# An antibody Fv against an Smr domain

A phenylalanine stood out among the charged side chains of one helix on the target, an Smr domain-containing protein from Actinomycetes. The starting antibody Fv covered this helix and reached across to a neighbouring strand. All structures were predicted, and the effect of each edit was judged from the modelled interface, with nothing measured.

Target sequence: MTLTLDLHPLFRSDRDIDRAVREIIFRAAATKADRVEIISGKGSGKLRTRVLATLRQPHLKRLYRSFEADPSNQGRIVVHFG

Starting design: VH: EVKLVESGGGLVQPGGSLRLACATSGFTFSRYEMSWVRQPPGKALEWLGFIRSERNGGTTEYSASVKGRFTISRDNSQSSLYLQMNTLRAEDSATYYCARHLYLSFSLLDYWGQGTLVTVSA VL: DIVMTQSPSSLAVSAGEKVTMNCKSSQSLYYSDFGDNFLAWYQQKPGQSPKLLIYWADSRYSGVPDRFTGSGSGTDFALTISSVQAEDLAVYYCKQLILPQTFGGGTKLEIK

A model of the two together, with the target as the first chain:
Amino acid sequence: MTLTLDLHPLFRSDRDIDRAVREIIFRAAATKADRVEIISGKGSGKLRTRVLATLRQPHLKRLYRSFEADPSNQGRIVVHFG
Amino acid sequence: EVKLVESGGGLVQPGGSLRLACATSGFTFSRYEMSWVRQPPGKALEWLGFIRSERNGGTTEYSASVKGRFTISRDNSQSSLYLQMNTLRAEDSATYYCARHLYLSFSLLDYWGQGTLVTVSA
Amino acid sequence: DIVMTQSPSSLAVSAGEKVTMNCKSSQSLYYSDFGDNFLAWYQQKPGQSPKLLIYWADSRYSGVPDRFTGSGSGTDFALTISSVQAEDLAVYYCKQLILPQTFGGGTKLEIK
Repeated sequence: MTLTLDLHPLFRSDRDIDRAVREIIFRAAATKADRVEIISGKGSGKLRTRVLATLRQPHLKRLYRSFEADPSNQGRIVVHFG
Repeated sequence: EVKLVESGGGLVQPGGSLRLACATSGFTFSRYEMSWVRQPPGKALEWLGFIRSERNGGTTEYSASVKGRFTISRDNSQSSLYLQMNTLRAEDSATYYCARHLYLSFSLLDYWGQGTLVTVSA
Repeated sequence: DIVMTQSPSSLAVSAGEKVTMNCKSSQSLYYSDFGDNFLAWYQQKPGQSPKLLIYWADSRYSGVPDRFTGSGSGTDFALTISSVQAEDLAVYYCKQLILPQTFGGGTKLEIK
């Protein structure tokens, strides 16, 4: 199962973005989802950078296997579980 | 402006059924998780369940008190949320609220409707 | 299910006074893998539907005055109003954010 976090319409503080990413990763792990797609859009890249910083937090890294931050698709990050 | 309007409440006999609707506007309904919450007159709030967004599979979760009797559904084309209530009991008498989840939150409820009253009485 | 217990059940204070109300959970709401507490506070004014006040134990929702402060961690949480205003007359509910979600019984705040 894939869960999706579409941040594109979301204009909030760095803390709210961090919490949204942490929540979907936590709940994906708890429900044994296969992957999470995080959609940041192709704007300034600041949202993508915030998402990457959040994913690298040590407590979150324990919950997922890997992520793909393909340079050719800067609007999407795929996080793999399992 | 985010707006949620419940309807379909009324008087019903024990053992009966009732279908509540929640008409929404002012946001992209299909992207949001949605909850039902009830409140018996003069008593505390009780969360009943929620339905996930379309992208997150549209699946449901229920409280133990209503699981098996109540069904949450959504119609994304009409921006509407529904609660089908079967096998109604006197203790189901309450004001029923629909509530929108904070975007991509599985738990936080940022906008609520005005509520619709359900009275289960012989 | 996680049981949420609020105290006191009601209280009355004069405008301008500081109040603190408490919420206890039957199990810890702090999850180290998440990094925050799974707790929110809601305000319900007479005749109105509830409104989100505080989320993740200590973050104010948009438009909530800074006189409202959420605190606590684990099993013990508090909502503090630093200088109560007449419009703060309401019942305050805590809610745990794990599934299935559960509300506390509420604390009714009255203004003398």

Binder residues carry the prefix VH or VL, and residues without a prefix belong to the target. Numbering runs sequentially along each chain, without a standard antibody scheme. Each mutant was made from, and compared with, the best design so far, called the current lead.

## 1. VL F34D

The VL F34D mutant ranked far worse than the starting design. In CDR-L1, VL F34 had rested against R22, E23 and the helix's phenylalanine, F26, while hydrogen bonding to R22 through backbone. The mutant had no reliable docked structure. Aspartate probably failed because it removed a broad nonpolar surface and brought negative charge near E23.

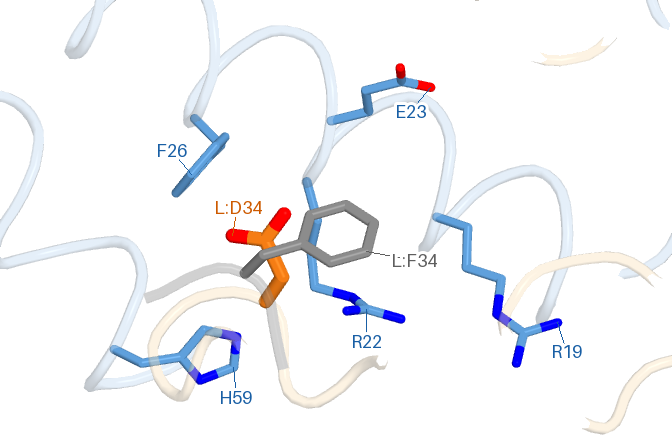
VL F34D near R19, R22, E23, F26 and H59, overlaid on the earlier pose, with the old side chain gray, the new one orange and target residues blue. Throughout, dashed lines are the polar contacts of just the one model drawn; some don't hold up in repeat predictions, and the text doesn't count them.

## 2. VH L102T and VL L97E

Together, VH L102T and VL L97E were predicted to diminish binding. Threonine in CDR-H3 lost the leucine's contact with R12, while glutamate in CDR-L3 kept the backbone hydrogen bond to R27 without adding a salt bridge. New contacts formed with R19 and E23, but VH R55, VH Y103 and VH L104 lost interactions with L5 and D6. A looser hold on that strand may explain the decline.

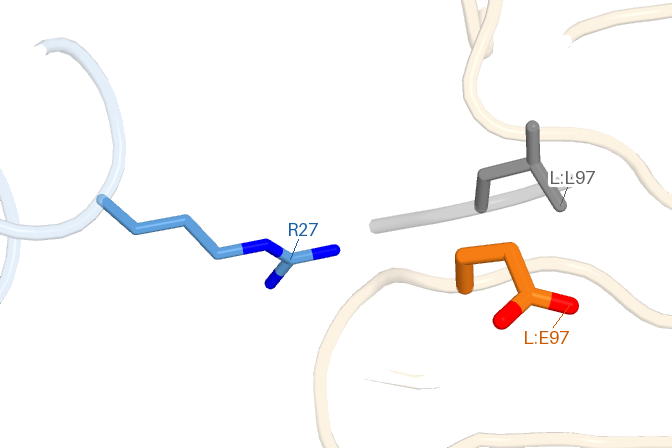
VL L97E beside target R27.

## 3. VL F34V and VL F38Y

The mutant carrying VL F34V and VL F38Y ranked far worse. Both original CDR-L1 rings had lain against F26, and without them the complex could not be modelled with confidence. Valine is hydrophobic but may have been too short to span R22, E23 and F26, although the added tyrosine hydroxyl could also have contributed.

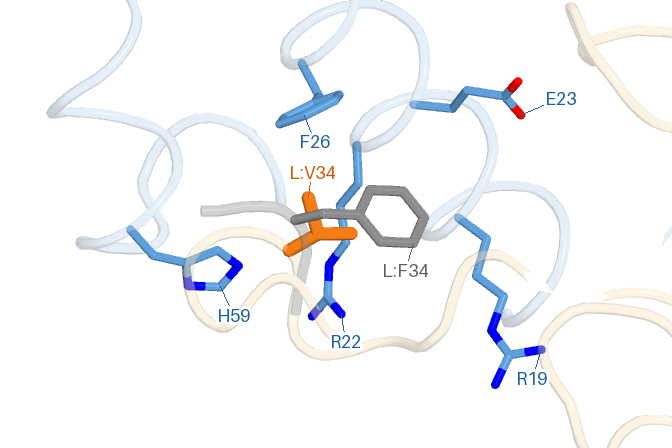
VL F34V with target R19, R22, E23, F26 and H59.

## 4. VH N56F and VL D36P

Combining VH N56F with VL D36P sharply diminished predicted binding and left the pose uncertain. VH N56 in CDR-H2 had touched L3 and hydrogen bonded to the T4 backbone, and VL D36 in CDR-L1 had formed salt bridges with R19 and R22. Neither replacement offered the same polar chemistry, and proline also restricts a loop's shape. Either edit could have been responsible.

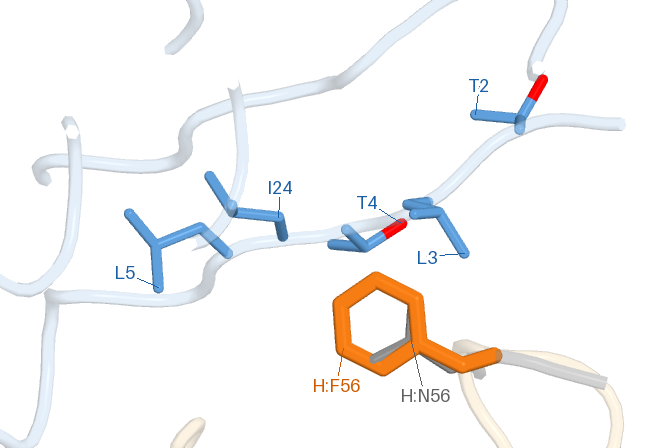
VH N56F overlaid on the earlier pose, near target T2, L3, T4, L5 and I24.

## 5. VH S107N and VL F34H

With VH S107N and VL F34H, the design ranked far worse. VH S107 in CDR-H3 had only grazed E23 and R27, whereas VL F34 had fitted against the helix. No dependable pose emerged. The smaller, more polar histidine ring was the likelier cause, though it was not tested alone.

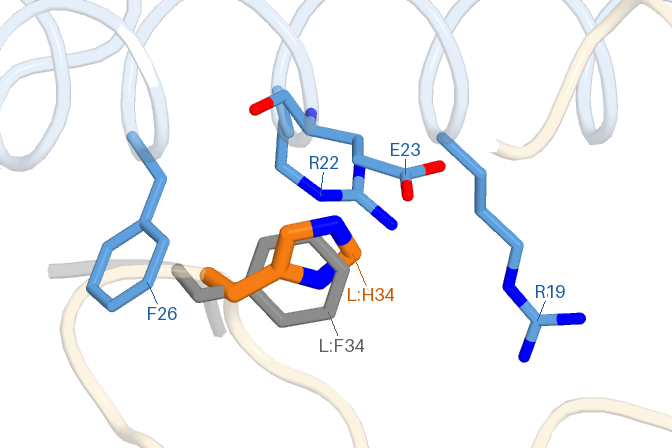
VL F34H with target R19, R22, E23 and F26.

## 6. VH R31Y and VH L104V

The pair VH R31Y and VH L104V ranked worse. Tyrosine in CDR-H1 settled against P9, which arginine had hardly reached, and valine in CDR-H3 kept the contact with L5 and added A20. However, VL Y55 lost its hydrogen bond to D16, and VL D58 its salt bridge with R15. These distant losses may have outweighed the local packing.

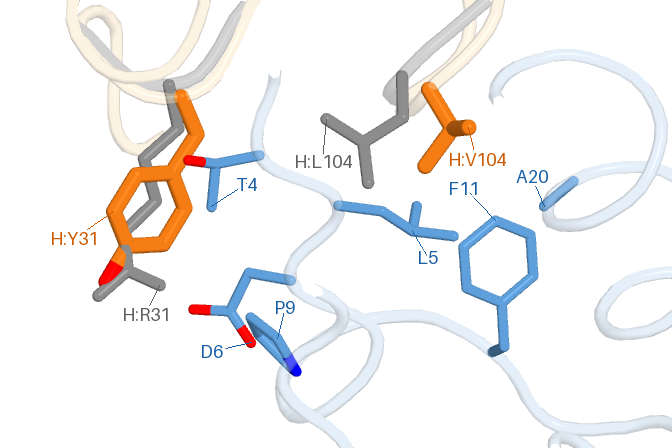
VH L104V and VH R31Y with target T4, L5, D6, P9, F11 and A20.

## 7. VH L104G

On its own, VH L104G was predicted to boost binding, and this mutant became the current lead. Leucine had pressed against L5, whereas glycine only brushed L5, F11, A20 and E23. The neighbouring VH S105 gained a hydrogen bond to E23, although the salt bridge between VL D58 and R15 disappeared. Less bulk or greater backbone freedom may have let CDR-H3 settle better against the helix.

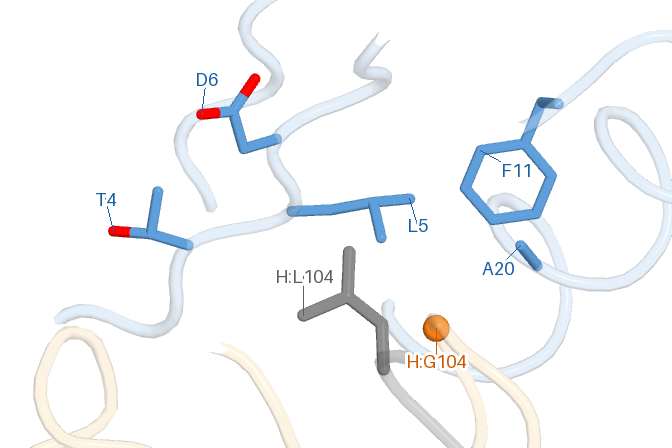
VH L104G with target T4, L5, D6, F11 and A20.

## 8. VH S107R and VL F34Y

Introducing VH S107R and VL F34Y gave a mutant that ranked far worse. In the current lead, VH S107 hydrogen bonded to E23 and R27, and VL F34 still lay across R22, E23 and F26. The mutant's placement was unreliable. Arginine may have crowded or repelled R27, or the site may not have accommodated tyrosine's hydroxyl.

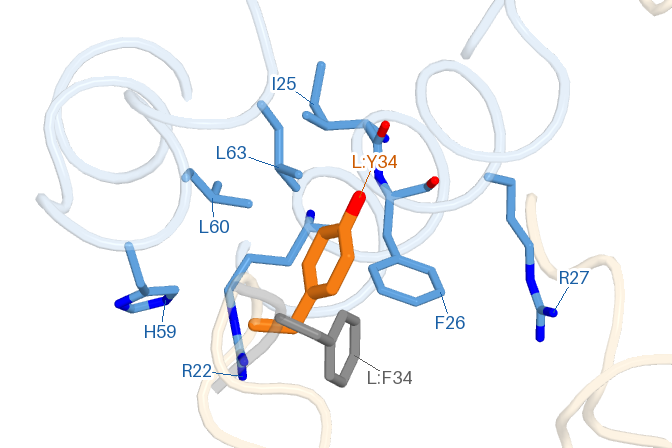
VL F34Y overlaid on the earlier pose, with target R22, I25, F26, R27, H59, L60 and L63.

## 9. VH R55A and VL S59D

The edits VH R55A and VL S59D ranked better and were both carried forward. In CDR-H2, alanine kept the contact with T4 but gave up arginine's salt bridge with D6. In CDR-L2, serine's hydrogen bond to R19 gave way to aspartate's salt bridges with R15 and R19. Matching this basic patch with an acid plausibly drove the gain, though the edits were not separated.

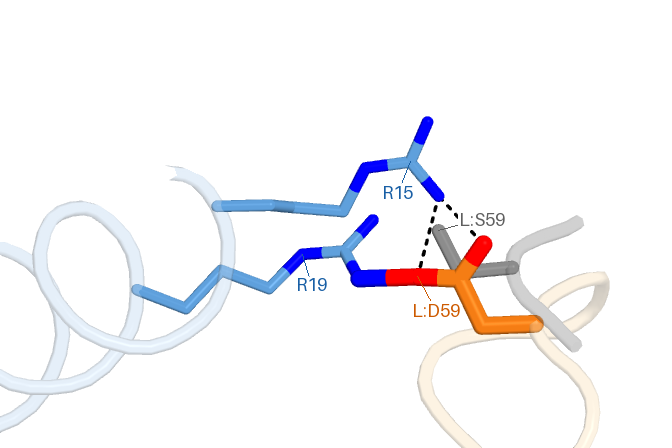
VL S59D beside target R15 and R19.

## 10. VL Y31H

Predicted binding diminished with the single edit VL Y31H. Tyrosine and histidine at this CDR-L1 position both leaned on F26, so the contacts did not explain the difference. The larger ring may simply have covered the phenylalanine better.

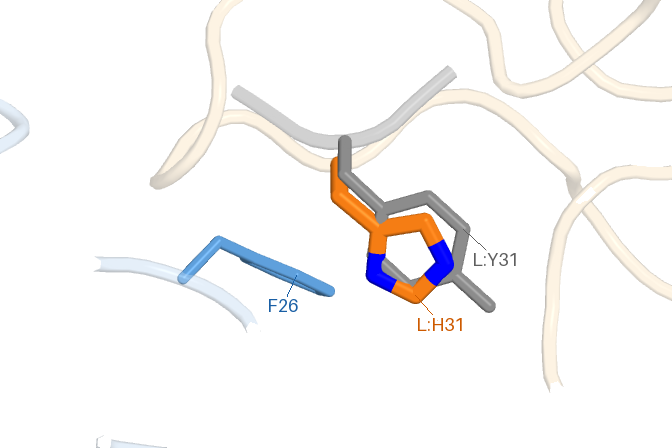
VL Y31H beside target F26.

## 11. VH L102E and VL D59Y

The mutant with VH L102E and VL D59Y ranked far worse. Leucine had only skimmed R12, while glutamate formed salt bridges with R12 and R19 but approached the like-charged D16. Tyrosine still touched R15 but lost aspartate's salt bridges with R15 and R19. VL D36 also lost its pairing with R19, and VL Y55 switched from D16 to R19. The new contacts apparently did not compensate for this rearranged charge network.

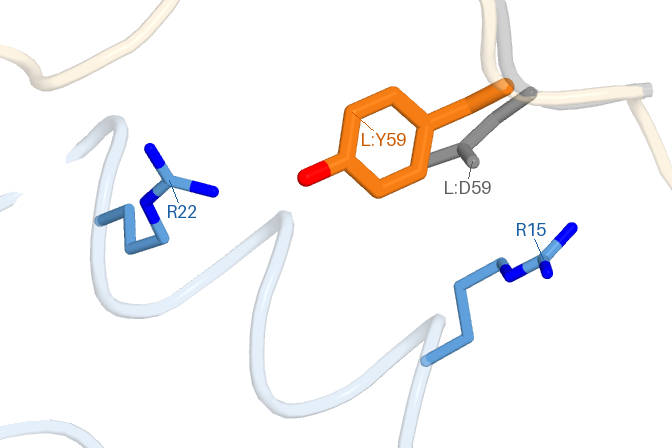
VL D59Y with target R15 and R22, the old binder overlaid on the new pose.

## 12. VH R52L and VH S107L

Two leucine edits, VH R52L and VH S107L, were predicted to boost binding and entered the current lead. VH R52 in CDR-H2 had no consistent target contact, and its replacement lightly touched R27. VH L107 traded serine's hydrogen bond to R27 for packing against E23. Framework residue VH E61 gained a salt bridge with R27, VH A55 a backbone hydrogen bond with T4, and VH R31 a contact with P9, while VL L97 lost its bond to R27. Removing a positive charge near R27 may have helped, but neither edit was tested alone.

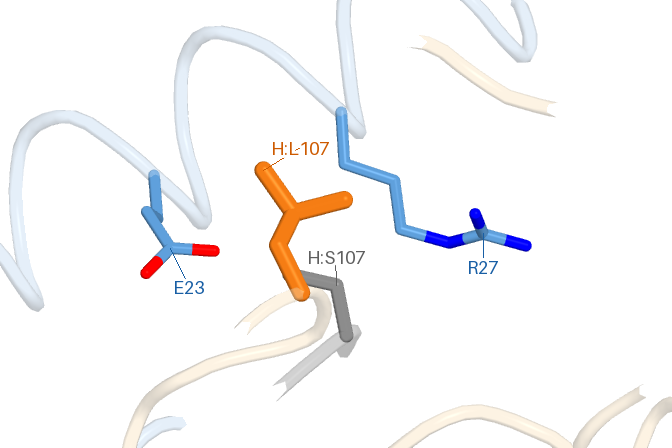
VH S107L with target E23 and R27.

## 13. VL Q101P

VL Q101P alone ranked far worse. Neither glutamine nor proline at this CDR-L3 position made a lasting contact with the target. Yet the contacts of VH R31 with P9, VH A55 with T4 and VH E61 with R27 vanished, and VH E33 paired with R27 instead. The effect was presumably indirect: a proline next to VL P100 may have reshaped the loop and shifted the adjoining VH loops.

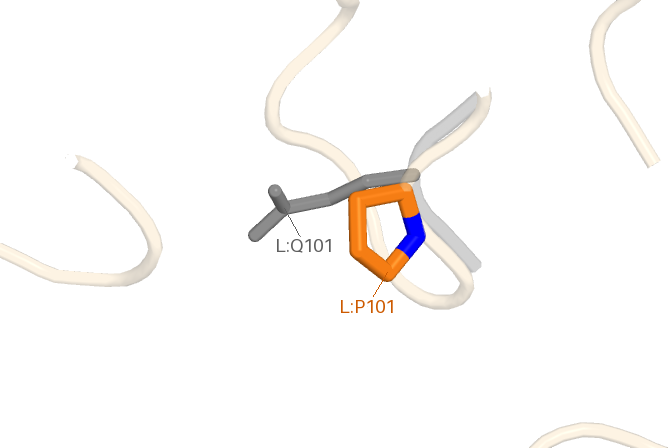
VL Q101P, with no target residue close enough to be drawn.

## 14. VH R31Y and VH A55K

With VH R31Y and VH A55K, the ranking was essentially unchanged, and the current lead was retained. VH R31 by then formed a salt bridge with D6 and lay against P9, whereas tyrosine only grazed L10. Lysine preserved the backbone hydrogen bond with T4 and added packing there. Either both edits mattered little or their effects cancelled.

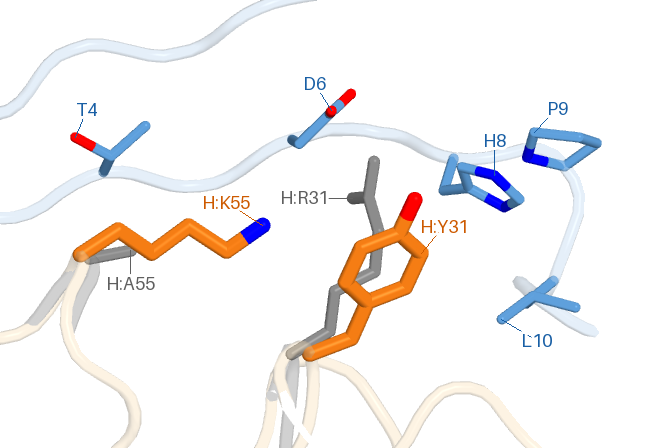
VH A55K and VH R31Y with target T4, D6, H8, P9 and L10.

## 15. VL S32E and VL I98L

The mutant bearing VL S32E and VL I98L ranked about level with the current lead and was not adopted. Serine in CDR-L1 had brushed H59, and glutamate also reached R62 but formed no salt bridge. Neither residue at VL 98 in CDR-L3 engaged the target steadily. VH R31 lost its contact with P9, apparently at little cost.

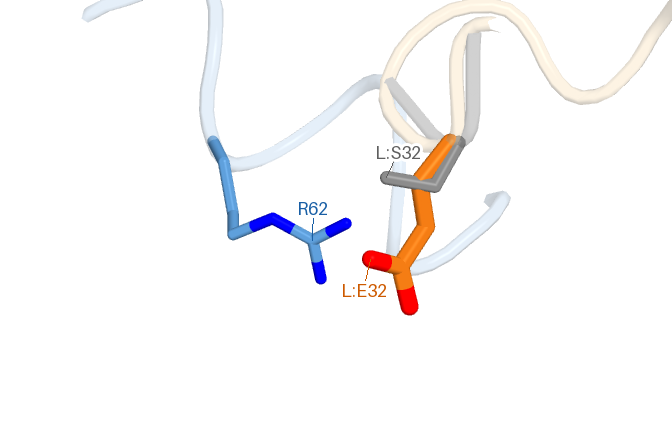
VL S32E near target R62.

## 16. VH A55Y and VH L102E

Pairing VH A55Y with VH L102E was predicted to diminish binding. Tyrosine lost the backbone hydrogen bond with T4 and only skimmed T2 and T4. Glutamate, replacing a leucine that scarcely reached R12, again sat near D16, this time without salt bridges. VH R31 also left P9. Both charge repulsion and the weaker strand contact could have contributed.

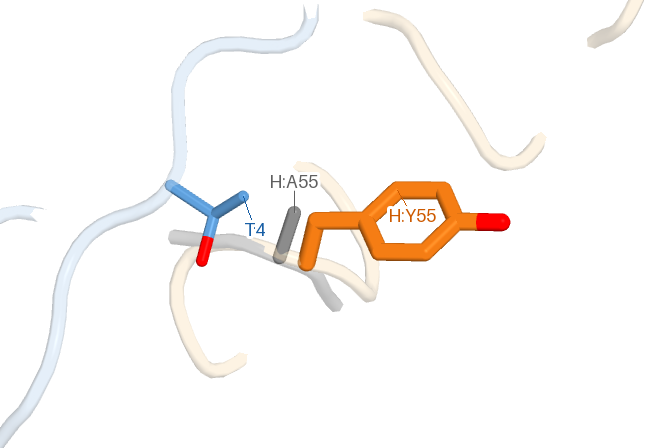
VH A55Y beside target T4.

## 17. VH R31M and VH L52P

The combination of VH R31M and VH L52P ranked far worse. Methionine kept the contact with P9 but could not replace arginine's salt bridge with D6. Proline lost leucine's slight contact with R27, which VH F50 now touched, and the backbone bond between VH A55 and T4 disappeared. Since mutant 14 had lost the same salt bridge without falling in rank, distortion of CDR-H2 by proline was the likelier explanation.

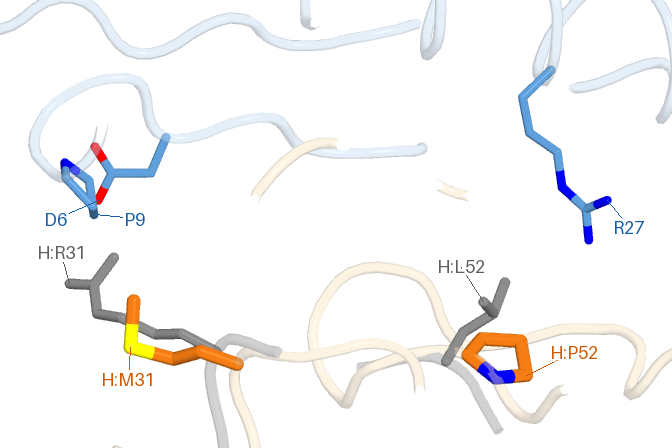
VH R31M and VH L52P with target D6, P9 and R27.

## The resulting design

Mutant 12 was the best overall. It carried VH R52L, VH R55A, VH L104G, VH S107L and VL S59D, ranked far better than the start, and had a confidently predicted interface.

Final design: VH: EVKLVESGGGLVQPGGSLRLACATSGFTFSRYEMSWVRQPPGKALEWLGFILSEANGGTTEYSASVKGRFTISRDNSQSSLYLQMNTLRAEDSATYYCARHLYGSFLLLDYWGQGTLVTVSA VL: DIVMTQSPSSLAVSAGEKVTMNCKSSQSLYYSDFGDNFLAWYQQKPGQSPKLLIYWADDRYSGVPDRFTGSGSGTDFALTISSVQAEDLAVYYCKQLILPQTFGGGTKLEIK

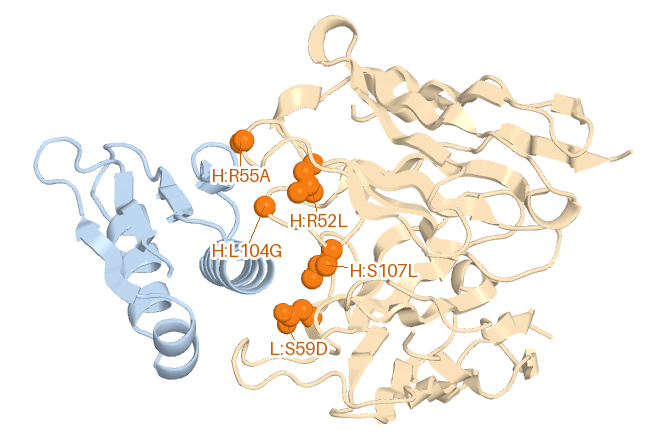
The whole final complex, with the target pale blue, the binder pale orange and side chains that differ from the start as orange spheres.

## What the target wants from a binder

The predictions favored aromatic cover for the helix around R22, E23 and F26. Every mutant that replaced VL F34 lost a reliable pose, although only aspartate was tested alone. VL F38 and VL W56 extended this cover, and tyrosine was preferred to histidine at VL 31.

Around the target's arginines, the models favored acids: VL D59 for R15 and R19, VL D36 for R19 and R22, and VH E61 for R27. In CDR-H3, they favored glycine at VH 104, with VH S105 hydrogen bonding to E23 and VH F106 and VH L107 packing against the helix. Along the strand, the best design used hydrogen bonds to the target backbone, from VH A55 and VH N56 at T4 and from VH Y103 at D6.

The predictions argued against proline at VL 101, even though that position lay away from the target. On the weaker evidence of paired edits, they also disfavored proline at VH 52 or VL 36, tyrosine in place of VL D59, and glutamate at VH 102, where it approached D16.